# Mutations in an antibody Fv designed against phospholipase C

The target was phospholipase C from Actinomycetes, possibly a single domain of it.

Target sequence: MHGEAVALRLGNASASSAHFAVHSGAGAPPSSVDVLGEAVVSVPVRDSYRLAVQGPDRFRFELSGSRTGEAAGVDVQARHTEHGLALELRNDGPQDITLRLRSVGHPGHEEQVRVAAGGAQPLAWPTHRGWYDVEITTPQDTTYRCRVTGRSDDARATG

Starting Fv, numbered sequentially along each chain: VH: EVKLEESGGGLVQPGGSMKLSCVASGFTSDYYVINWVRQSPEKGLEWVAEILIFDDEAVTYYAESVKGRFTISSDKSKRSVYLQMNNLRAEDTGIYFCSLILNTDQYWGQGTLVTVSS VL: QAVVTQESALTTSPGETVTLTCRSSTGAITKKSALNWVQEKPDHLFTGLIGGVTIRIPGVPARFSGSLIGDKAALTITGAQTDDEAIYFCALITDDGIVFGGGTKLTVL

Modelled complex:
Amino acid sequence: MHGEAVALRLGNASASSAHFAVHSGAGAPPSSVDVLGEAVVSVPVRDSYRLAVQGPDRFRFELSGSRTGEAAGVDVQARHTEHGLALELRNDGPQDITLRLRSVGHPGHEEQVRVAAGGAQPLAWPTHRGWYDVEITTPQDTTYRCRVTGRSDDARATG
Amino acid sequence: EVKLEESGGGLVQPGGSMKLSCVASGFTSDYYVINWVRQSPEKGLEWVAEILIFDDEAVTYYAESVKGRFTISSDKSKRSVYLQMNNLRAEDTGIYFCSLILNTDQYWGQGTLVTVSS
Amino acid sequence: QAVVTQESALTTSPGETVTLTCRSSTGAITKKSALNWVQEKPDHLFTGLIGGVTIRIPGVPARFSGSLIGDKAALTITGAQTDDEAIYFCALITDDGIVFGGGTKLTVL
């Protein structure tokens, strides 16, 4: 978190560019960016923030919280792997934080992960038929919510 | 409170057709899974079909024993899921349940009896 | 094709602790498996108890718990009651459908 903005890092490992749409609040039109490789997008925010990103493969990333909340230093990265979804949970804040992750909607999983101050934790997340929908919260900051939704490229085709 | 109600079961002759309905209410998620599961004395509980419902899309999957004969569909405005069963066989006889899966929570209806007999 | 195996029958008494198990032929059940426990009472009344191996479904009494014992899933009833007499199924949710065990009939005497 930098001052009055949230920095979003958008990545695309494919050979062709991927389109992302960024929504930063009620009434504002979405902004968009085409990504080949990686791009960083700064989204201006107030003390509390709510934003969403949509990308290819039904990808959706939702983030809300407070710039002064205990989870303000939390960063969640998601990427597709051969095995499904890989998460990296980073904590750039001054205190240890316990993140609660749960699947939403489909057959899923729930887990708590402690991330030390200044630390990071990798986490493989199970998918259902390639689909994932993960909500991340913490009891230490009730304003914080992150949700990552999408489908991995190795989803099986139906007959 | 999550509620599931199946309907449409009854007696049908081999080769016939029947459509089952499932009304699912009491939840607000825009991403969920409905399964049809049947129970018989010979085979116990047997998975039949799945519909994965996502915002403006639905994806369907079928057990091999019913593929090509059964079709699962939905009507999101009525919170309903349907199972169209064609070319019915005696081995399709059983109590049919719809089951809603929301993350780690699974809910069941009361079931509807399908009897395929001459 | 996966086979899910459960005890066929178990007997317990009111107030006792009983544990039912569930094993998959295709590999170990882990904390990340999509495995559910379901109770069947007469006549064909199914109620979900546990999802995601360990997570109690809202409204399910606290005496029901899910766990792992080695490579198996386990359903434990702590302080069994007479109305816990039922058939208990485990269900493994896979990308190729749901695989059900044969069910464990629990008798409470």
């Amino acid at each position: 978190m930098h001052g009055e903005a949230v920095a979003l890092r958008l990545g695309n490992a494919s050979a062709s560019s991927a389109h992302f749409a960024v929504h930063s609040g009620a009434g504002a039109p979405p902004s968009s960016v085409d990504v080949l490789g990686e791009a960083v997008v700064s989204v201006p925010v107030r003390d509390s923030y709510r934003l969403a990103v949509q990308g290819p493969d039904r990808f959706r990333f939702e983030l809300s919280g407070s710039r002064t909340g205990e989870a303000a230093g939390v960063d969640v990265q998601a990427r597709h792997t051969e095995h499904g979804l890989a998460l990296e949970l980073r904590n750039d804040g001054p205190q240890d934080i316990t993140l609660r992750l749960r699947s939403v909607g489909h057959p899923g999983h729930e887990e708590q992960v402690r991330v030390a101050a200044g630390g990071a934790q990798p986490l493989a997340w199970p998918t259902h038929r390639g689909w994932y929908d993960v909500e991340i919260t913490t009891p230490q900051d009730t304003t914080y919510r992150c949700r990552v939704t999408g489908r991995s490229d190795d989803a099986r085709a139906t007959g | 409170e999550v509620k599931l109600e199946e309907s449409g079961g009854g007696l049908v002759q081999p080769g016939g057709s029947m459509k089952l309905s499932c009304v699912a209410s009491g939840f607000t998620s825009d991403y969920y899974v409905i399964n049809w599961v049947r129970q018989s004395p010979e085979k116990g509980l047997e998975w039949v079909a799945e519909i994965l419902i996502f915002d403006d899309e639905a994806v369907t999957y079928y057990a091999e024993s019913v593929k090509g004969r059964f079709t699962i569909s939905s009507d999101k405005s009525k919170r309903s899921v349907y199972l169209q069963m064609n070319n019915l066989r005696a081995e399709d006889t059983g109590i049919y349940f719809c089951s809603l899966i929301l993350n780690t929570d699974q809910y069941w209806g009361q079931g509807t009896l399908v009897t395929v007999s001459s | 094709q996966a086979v899910v195996t459960q005890e066929s029958a178990l007997t317990t008494s009111p107030g006792e602790t009983v544990t039912l198990t569930c094993r998959s032929s295709t590999g170990a059940i882990t904390k990340k498996s999509a495995l559910n426990w379901v109770q069947e009472k007469p006549d064909h009344l199914f109620t979900g108890l546990i999802g995601g191996v360990t997570i109690r479904i809202p409204g399910v009494p606290a005496r029901f718990s899910g766990s792992l014992i080695g490579d198996k899933a386990a359903l434990t009833i702590t302080g069994a009651q007479t109305d816990d007499e039922a058939i208990y199924f485990c269900a493994l949710i896979t990308d190729d459908g749901i695989v059900f065990g044969g069910g464990t009939k629990l008798t409470v005497l």

All structures and binding effects are model predictions, and experiments might show otherwise.

## CDR-L3 and the target's loops

Swapping in heavy-chain Y32T and light-chain D95P was predicted to leave the Fv a weaker binder than the starting design. Thr32 gained a hydrogen bond to the backbone of target Gly105. However, Asp95 had rested against target Arg129 and hydrogen-bonded to its backbone, whereas proline kept only the bond made by its own main chain. Loosening this hold may have outweighed the gain.

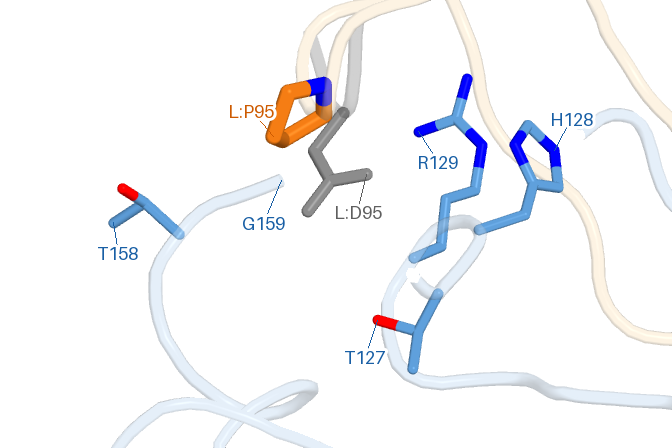
Light-chain D95P near target His128 and Arg129, with the old side chain gray, the new one orange and target residues blue. Throughout, dashed lines are the polar contacts of just the one model drawn; the text follows the consensus of the predictions, so the two can differ.

In terms of binding, heavy-chain I101R with light-chain I93W and G97Q presumably made the Fv far inferior to the running best. No reliable complex was modelled. Both isoleucines had touched target Pro107, and Gly97 had grazed target Arg129. Three larger side chains, one charged, may have overcrowded this region.

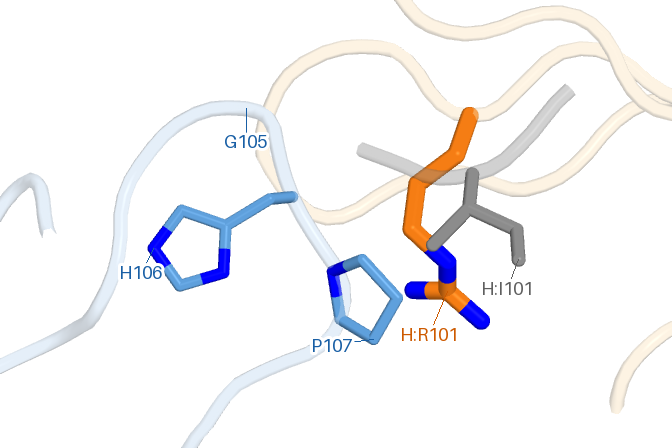
Heavy-chain I101R, overlaid on the earlier pose, beside target Gly105, His106 and Pro107.

## The heavy chain along the His106 loop

Heavy-chain Y31K with light-chain S33T, computed against the running best, came out positive for binding, and both were carried forward. Tyr31 had lain against target His106 and Asp133. Lysine kept those contacts and added a salt bridge to Asp133, despite the like charge of nearby target Arg147. Light-chain Thr33 made no lasting contact, so the new charge pair was the likelier cause, though it was not tested alone.

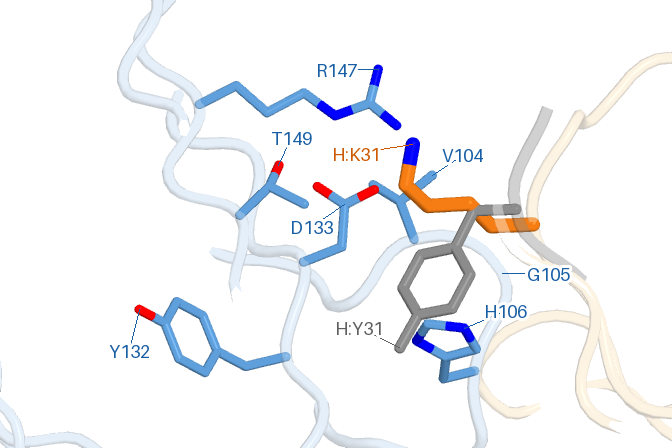
Heavy-chain Y31K among target His106, Asp133 and Arg147.

With heavy-chain N103D and light-chain D95Y in place, the modelled Fv engaged the target far worse than the running best did. Asn103 had hydrogen-bonded to the backbone of target Ser103, Gly105 and His106. Aspartate, which lacks the amide's donor group, retained a bond only to Gly105, although it formed a salt bridge with target Arg102. Tyr95 touched target Arg129 and Arg156 but lost the bond to the Arg129 backbone. Ordered hydrogen bonding appeared to matter more than the added charge pair.

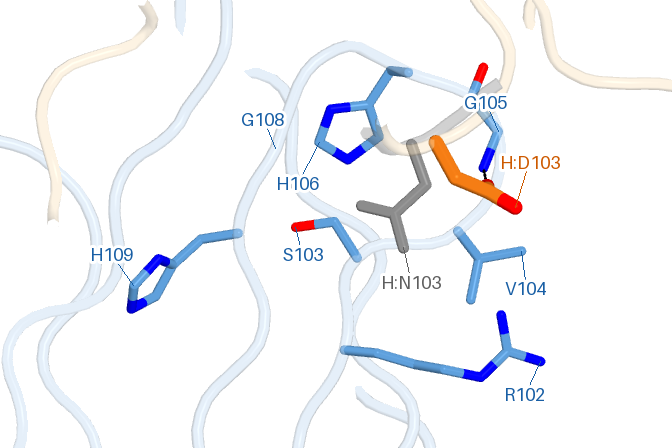
Heavy-chain N103D beside target Arg102, Ser103, Gly105 and His106.

Introducing heavy-chain Y32F and light-chain D95L was predicted to produce a much weaker binder. Position 32 only brushed the target with either ring. Leu95 lay against target Arg129 and Arg156 but could not reproduce the aspartate's hydrogen bond to the Arg129 backbone. That loss may have contributed, although the contacts hardly explained so large a drop.

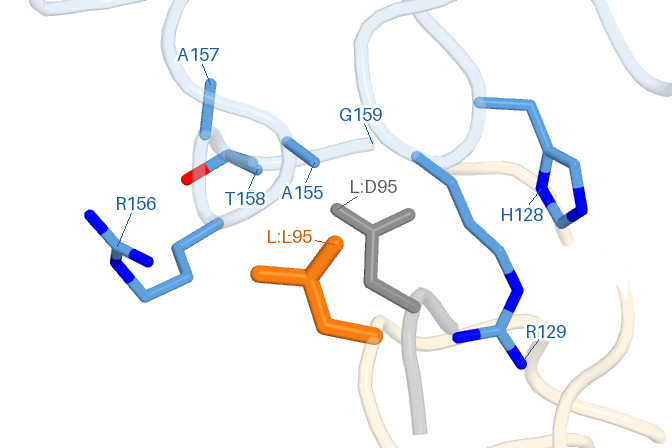
Light-chain D95L near target His128, Arg129 and Arg156.

## CDR-H2 near Trp131

For target binding, heavy-chain L52R and L102V presumably left the Fv far inferior to the running best. The mutant could not be placed with confidence. Leu52 had sat against the rings of target His106 and Trp131, whereas Leu102 had scarcely reached target Gly105. A long, charged arginine plausibly suited that aromatic surface poorly.

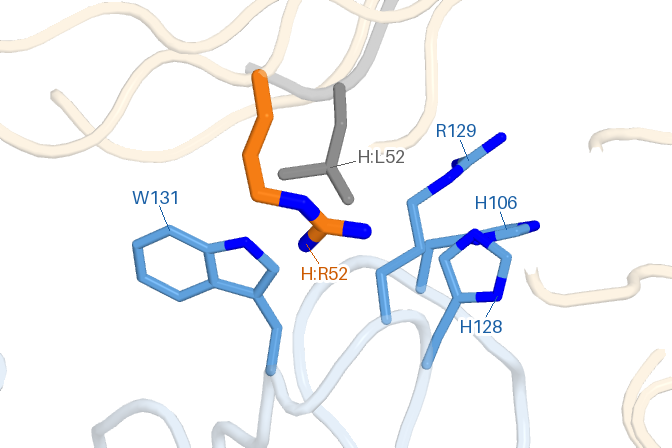
Heavy-chain L52R among target His106, His128, Arg129 and Trp131.

The computed comparison of heavy-chain L52E and light-chain G97S with the running best was strongly negative for binding. Again no dependable complex emerged. Together with the arginine mutant, this suggested that position 52 disfavored either charge, perhaps because a charged group would shed water against the target's rings. Serine in place of Gly97, at the edge of target Arg129, could also have contributed.

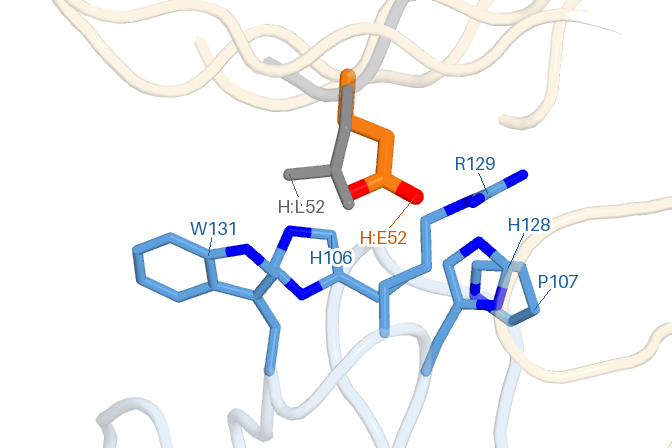
Heavy-chain L52E, overlaid on the earlier pose, near target His106, Arg129 and Trp131.

With heavy-chain F54D and light-chain A34L, the target was predicted to be engaged better than by the running best, and both mutations were kept. Asp54 preserved the phenylalanine's contacts with target His106 and Trp131 and added a salt bridge to target Arg58. Ala34 had made no persistent contact, but leucine reached target Pro107, Gly108 and Pro126, while light-chain Ile93 lost touch with Pro107. Either the charge pair or the nonpolar cover over the prolines could have explained the gain.

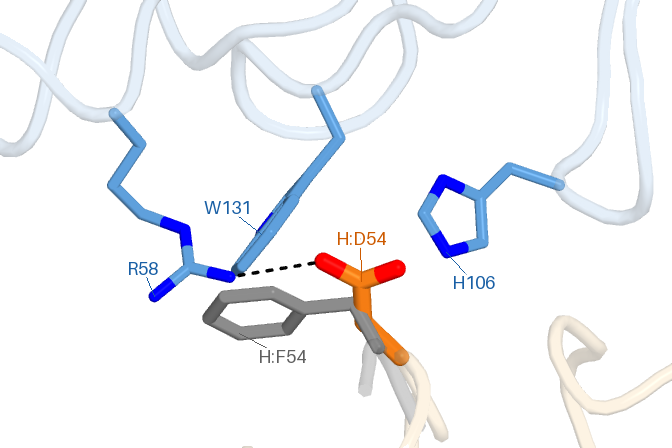
Heavy-chain F54D beside target Arg58, His106 and Trp131.

## Around Pro107 and Arg129

Swapping in heavy-chain V33H and light-chain G97D was expected to weaken binding relative to the running best. His33 kept the valine's contact with target Pro107 and hydrogen-bonded to target His106, but heavy-chain Ile53 lost its main-chain bond to that same histidine. Asp97 formed no salt bridge with target Arg129, and light-chain Asp95 no longer rested against it. The larger residues may have disturbed as much as they added.

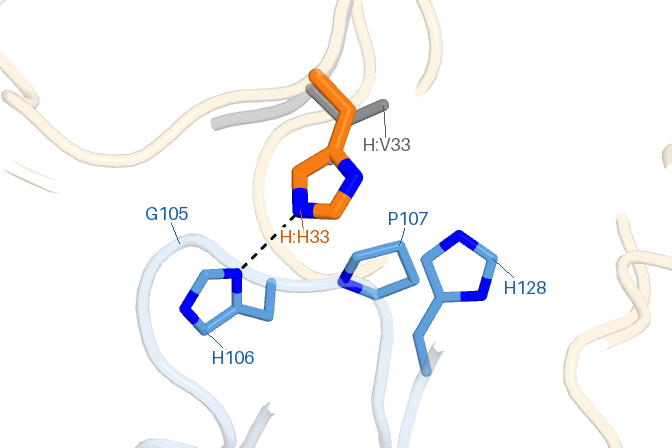
Heavy-chain V33H near target Gly105, His106, Pro107 and His128.

In terms of binding, heavy-chain V33S with light-chain I57Q presumably put the Fv on par with the running best, and the pair was not adopted. Serine touched target Pro107 as valine had, and light-chain position 57 stayed clear of the target. New contacts from heavy-chain Leu52 to target His128 and light-chain Lys32 to target Glu111 brought no evident benefit.

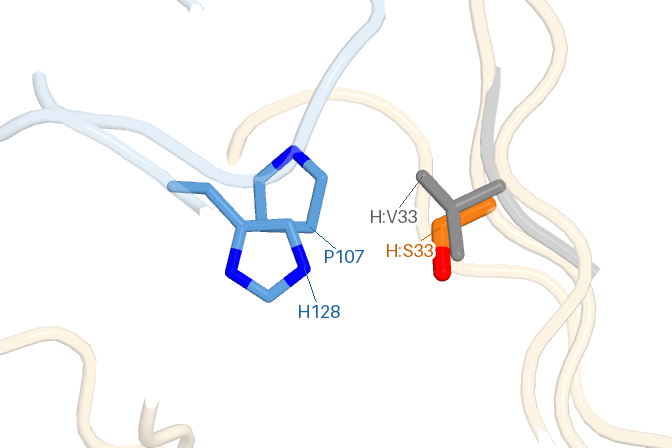
Heavy-chain V33S beside target Pro107 and His128.

Computed against the running best, heavy-chain T104S with light-chain D95E was negative for binding. Glu95 preserved the hydrogen bonds to target Arg129 but lost the close fit against it and a salt bridge that Asp95 made with target Arg156 in the running best. Position 104 remained peripheral, yet neighboring heavy-chain Asn103 exchanged its hold on target Ser103 for a bond to Gly105. Side-chain length, as well as charge, seemed to matter at position 95.

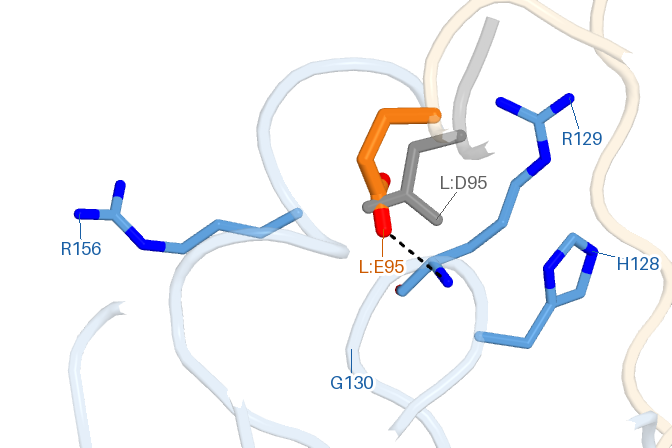
Light-chain D95E near target Arg129, Gly130 and Arg156.

## CDR-L1 and the Pro126 and His128 surface

With heavy-chain V33S, the heavy-chain reversion D54F and light-chain K32I in place, the modelled Fv engaged the target better than the running best, which it replaced. Lys32 had touched target His109 and Pro126 and hydrogen-bonded to the Ala124 backbone. Isoleucine gave up that bond but lay against all of these and target Trp125. Phe54 surrendered the Arg58 salt bridge, so that pair was evidently dispensable, and Ser33 still met target Pro107. Because V33S had appeared in a neutral mutant, the broader nonpolar contact of Ile32 or the restored ring was the likelier source of the gain.

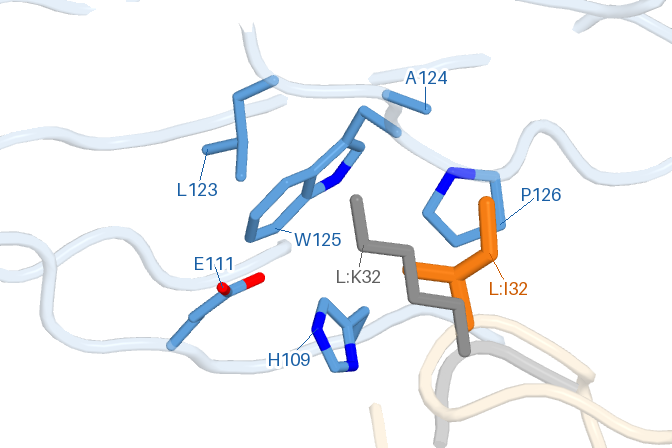
Light-chain K32I against target His109, Ala124, Trp125 and Pro126.

Substituting heavy-chain L52S and light-chain I93Y was predicted to give a weaker binder than the running best. Leu52 had by then lain against target His106 and His128, and serine reached neither. Tyr93 kept target Pro107 and added His128, but heavy-chain Lys31, Ser33 and Glu50 lost contact with target His106, Pro107 and His128, respectively. As with the charged replacements, removing the nonpolar bulk of Leu52 was a plausible cause.

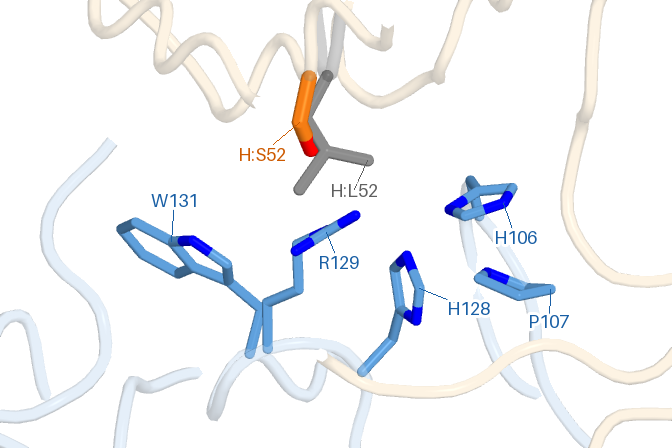
Heavy-chain L52S near target His106, His128 and Trp131.

For binding, heavy-chain Q106F with light-chain I32G and L34A presumably made the Fv far inferior to the running best. Heavy-chain position 106 stayed off the target with either residue. Gly32 only skimmed target His109 and Pro126, and Ala34 lost the leucine's contacts with target Pro107, Gly108, Pro126 and His128. Heavy-chain Ile53 and Asn103 also lost hydrogen bonds. The two aliphatic side chains of CDR-L1 thus appeared to help seat the whole interface.

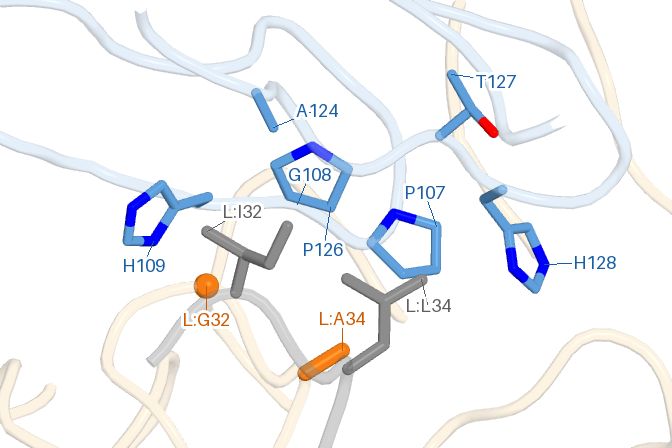
Light-chain I32G and L34A near target Pro107, His109, Ala124 and Pro126.

## The interface as a whole

The best design carried heavy-chain Y31K and V33S and light-chain K32I, S33T and A34L. Its interface was modelled with confidence, and it was predicted to bind far better than the starting Fv.

Final sequence: VH: EVKLEESGGGLVQPGGSMKLSCVASGFTSDKYSINWVRQSPEKGLEWVAEILIFDDEAVTYYAESVKGRFTISSDKSKRSVYLQMNNLRAEDTGIYFCSLILNTDQYWGQGTLVTVSS VL: QAVVTQESALTTSPGETVTLTCRSSTGAITKITLLNWVQEKPDHLFTGLIGGVTIRIPGVPARFSGSLIGDKAALTITGAQTDDEAIYFCALITDDGIVFGGGTKLTVL

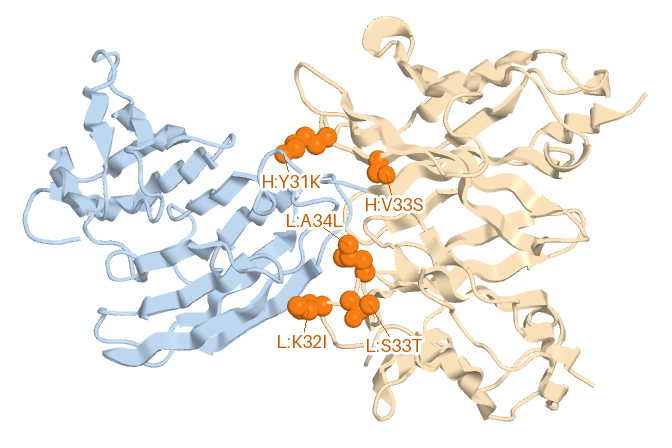
The final complex, with the target pale blue, the Fv pale orange and side chains that differ from the start as orange spheres.

The predictions favored nonpolar side chains over the target's prolines and histidines: light-chain Ile32 and Leu34 around Pro126, heavy-chain Ile101 and light-chain Ile93 at Pro107, and heavy-chain Leu52 and Phe54 around His106, His128 and Trp131. They also favored hydrogen bonds to the target's backbone, from heavy-chain Asn103 along Ser103 to His109 and from light-chain Asp95 at Arg129. A small residue, valine or serine, suited heavy-chain position 33.

Complementary charges completed the interface. Heavy-chain Lys31 paired with target Asp133, while the unmutated heavy-chain Glu50, heavy-chain Glu57 and light-chain Lys31 paired with target Arg129, Arg58 and Glu111, respectively.

The predictions disfavored charging or shrinking heavy-chain Leu52, replacing heavy-chain Asn103 or light-chain Asp95, adding bulk around target Pro107, giving light-chain Gly97 a side chain, and trimming light-chain Ile32 and Leu34. Because every mutant combined mutations, each of these preferences remained an inference.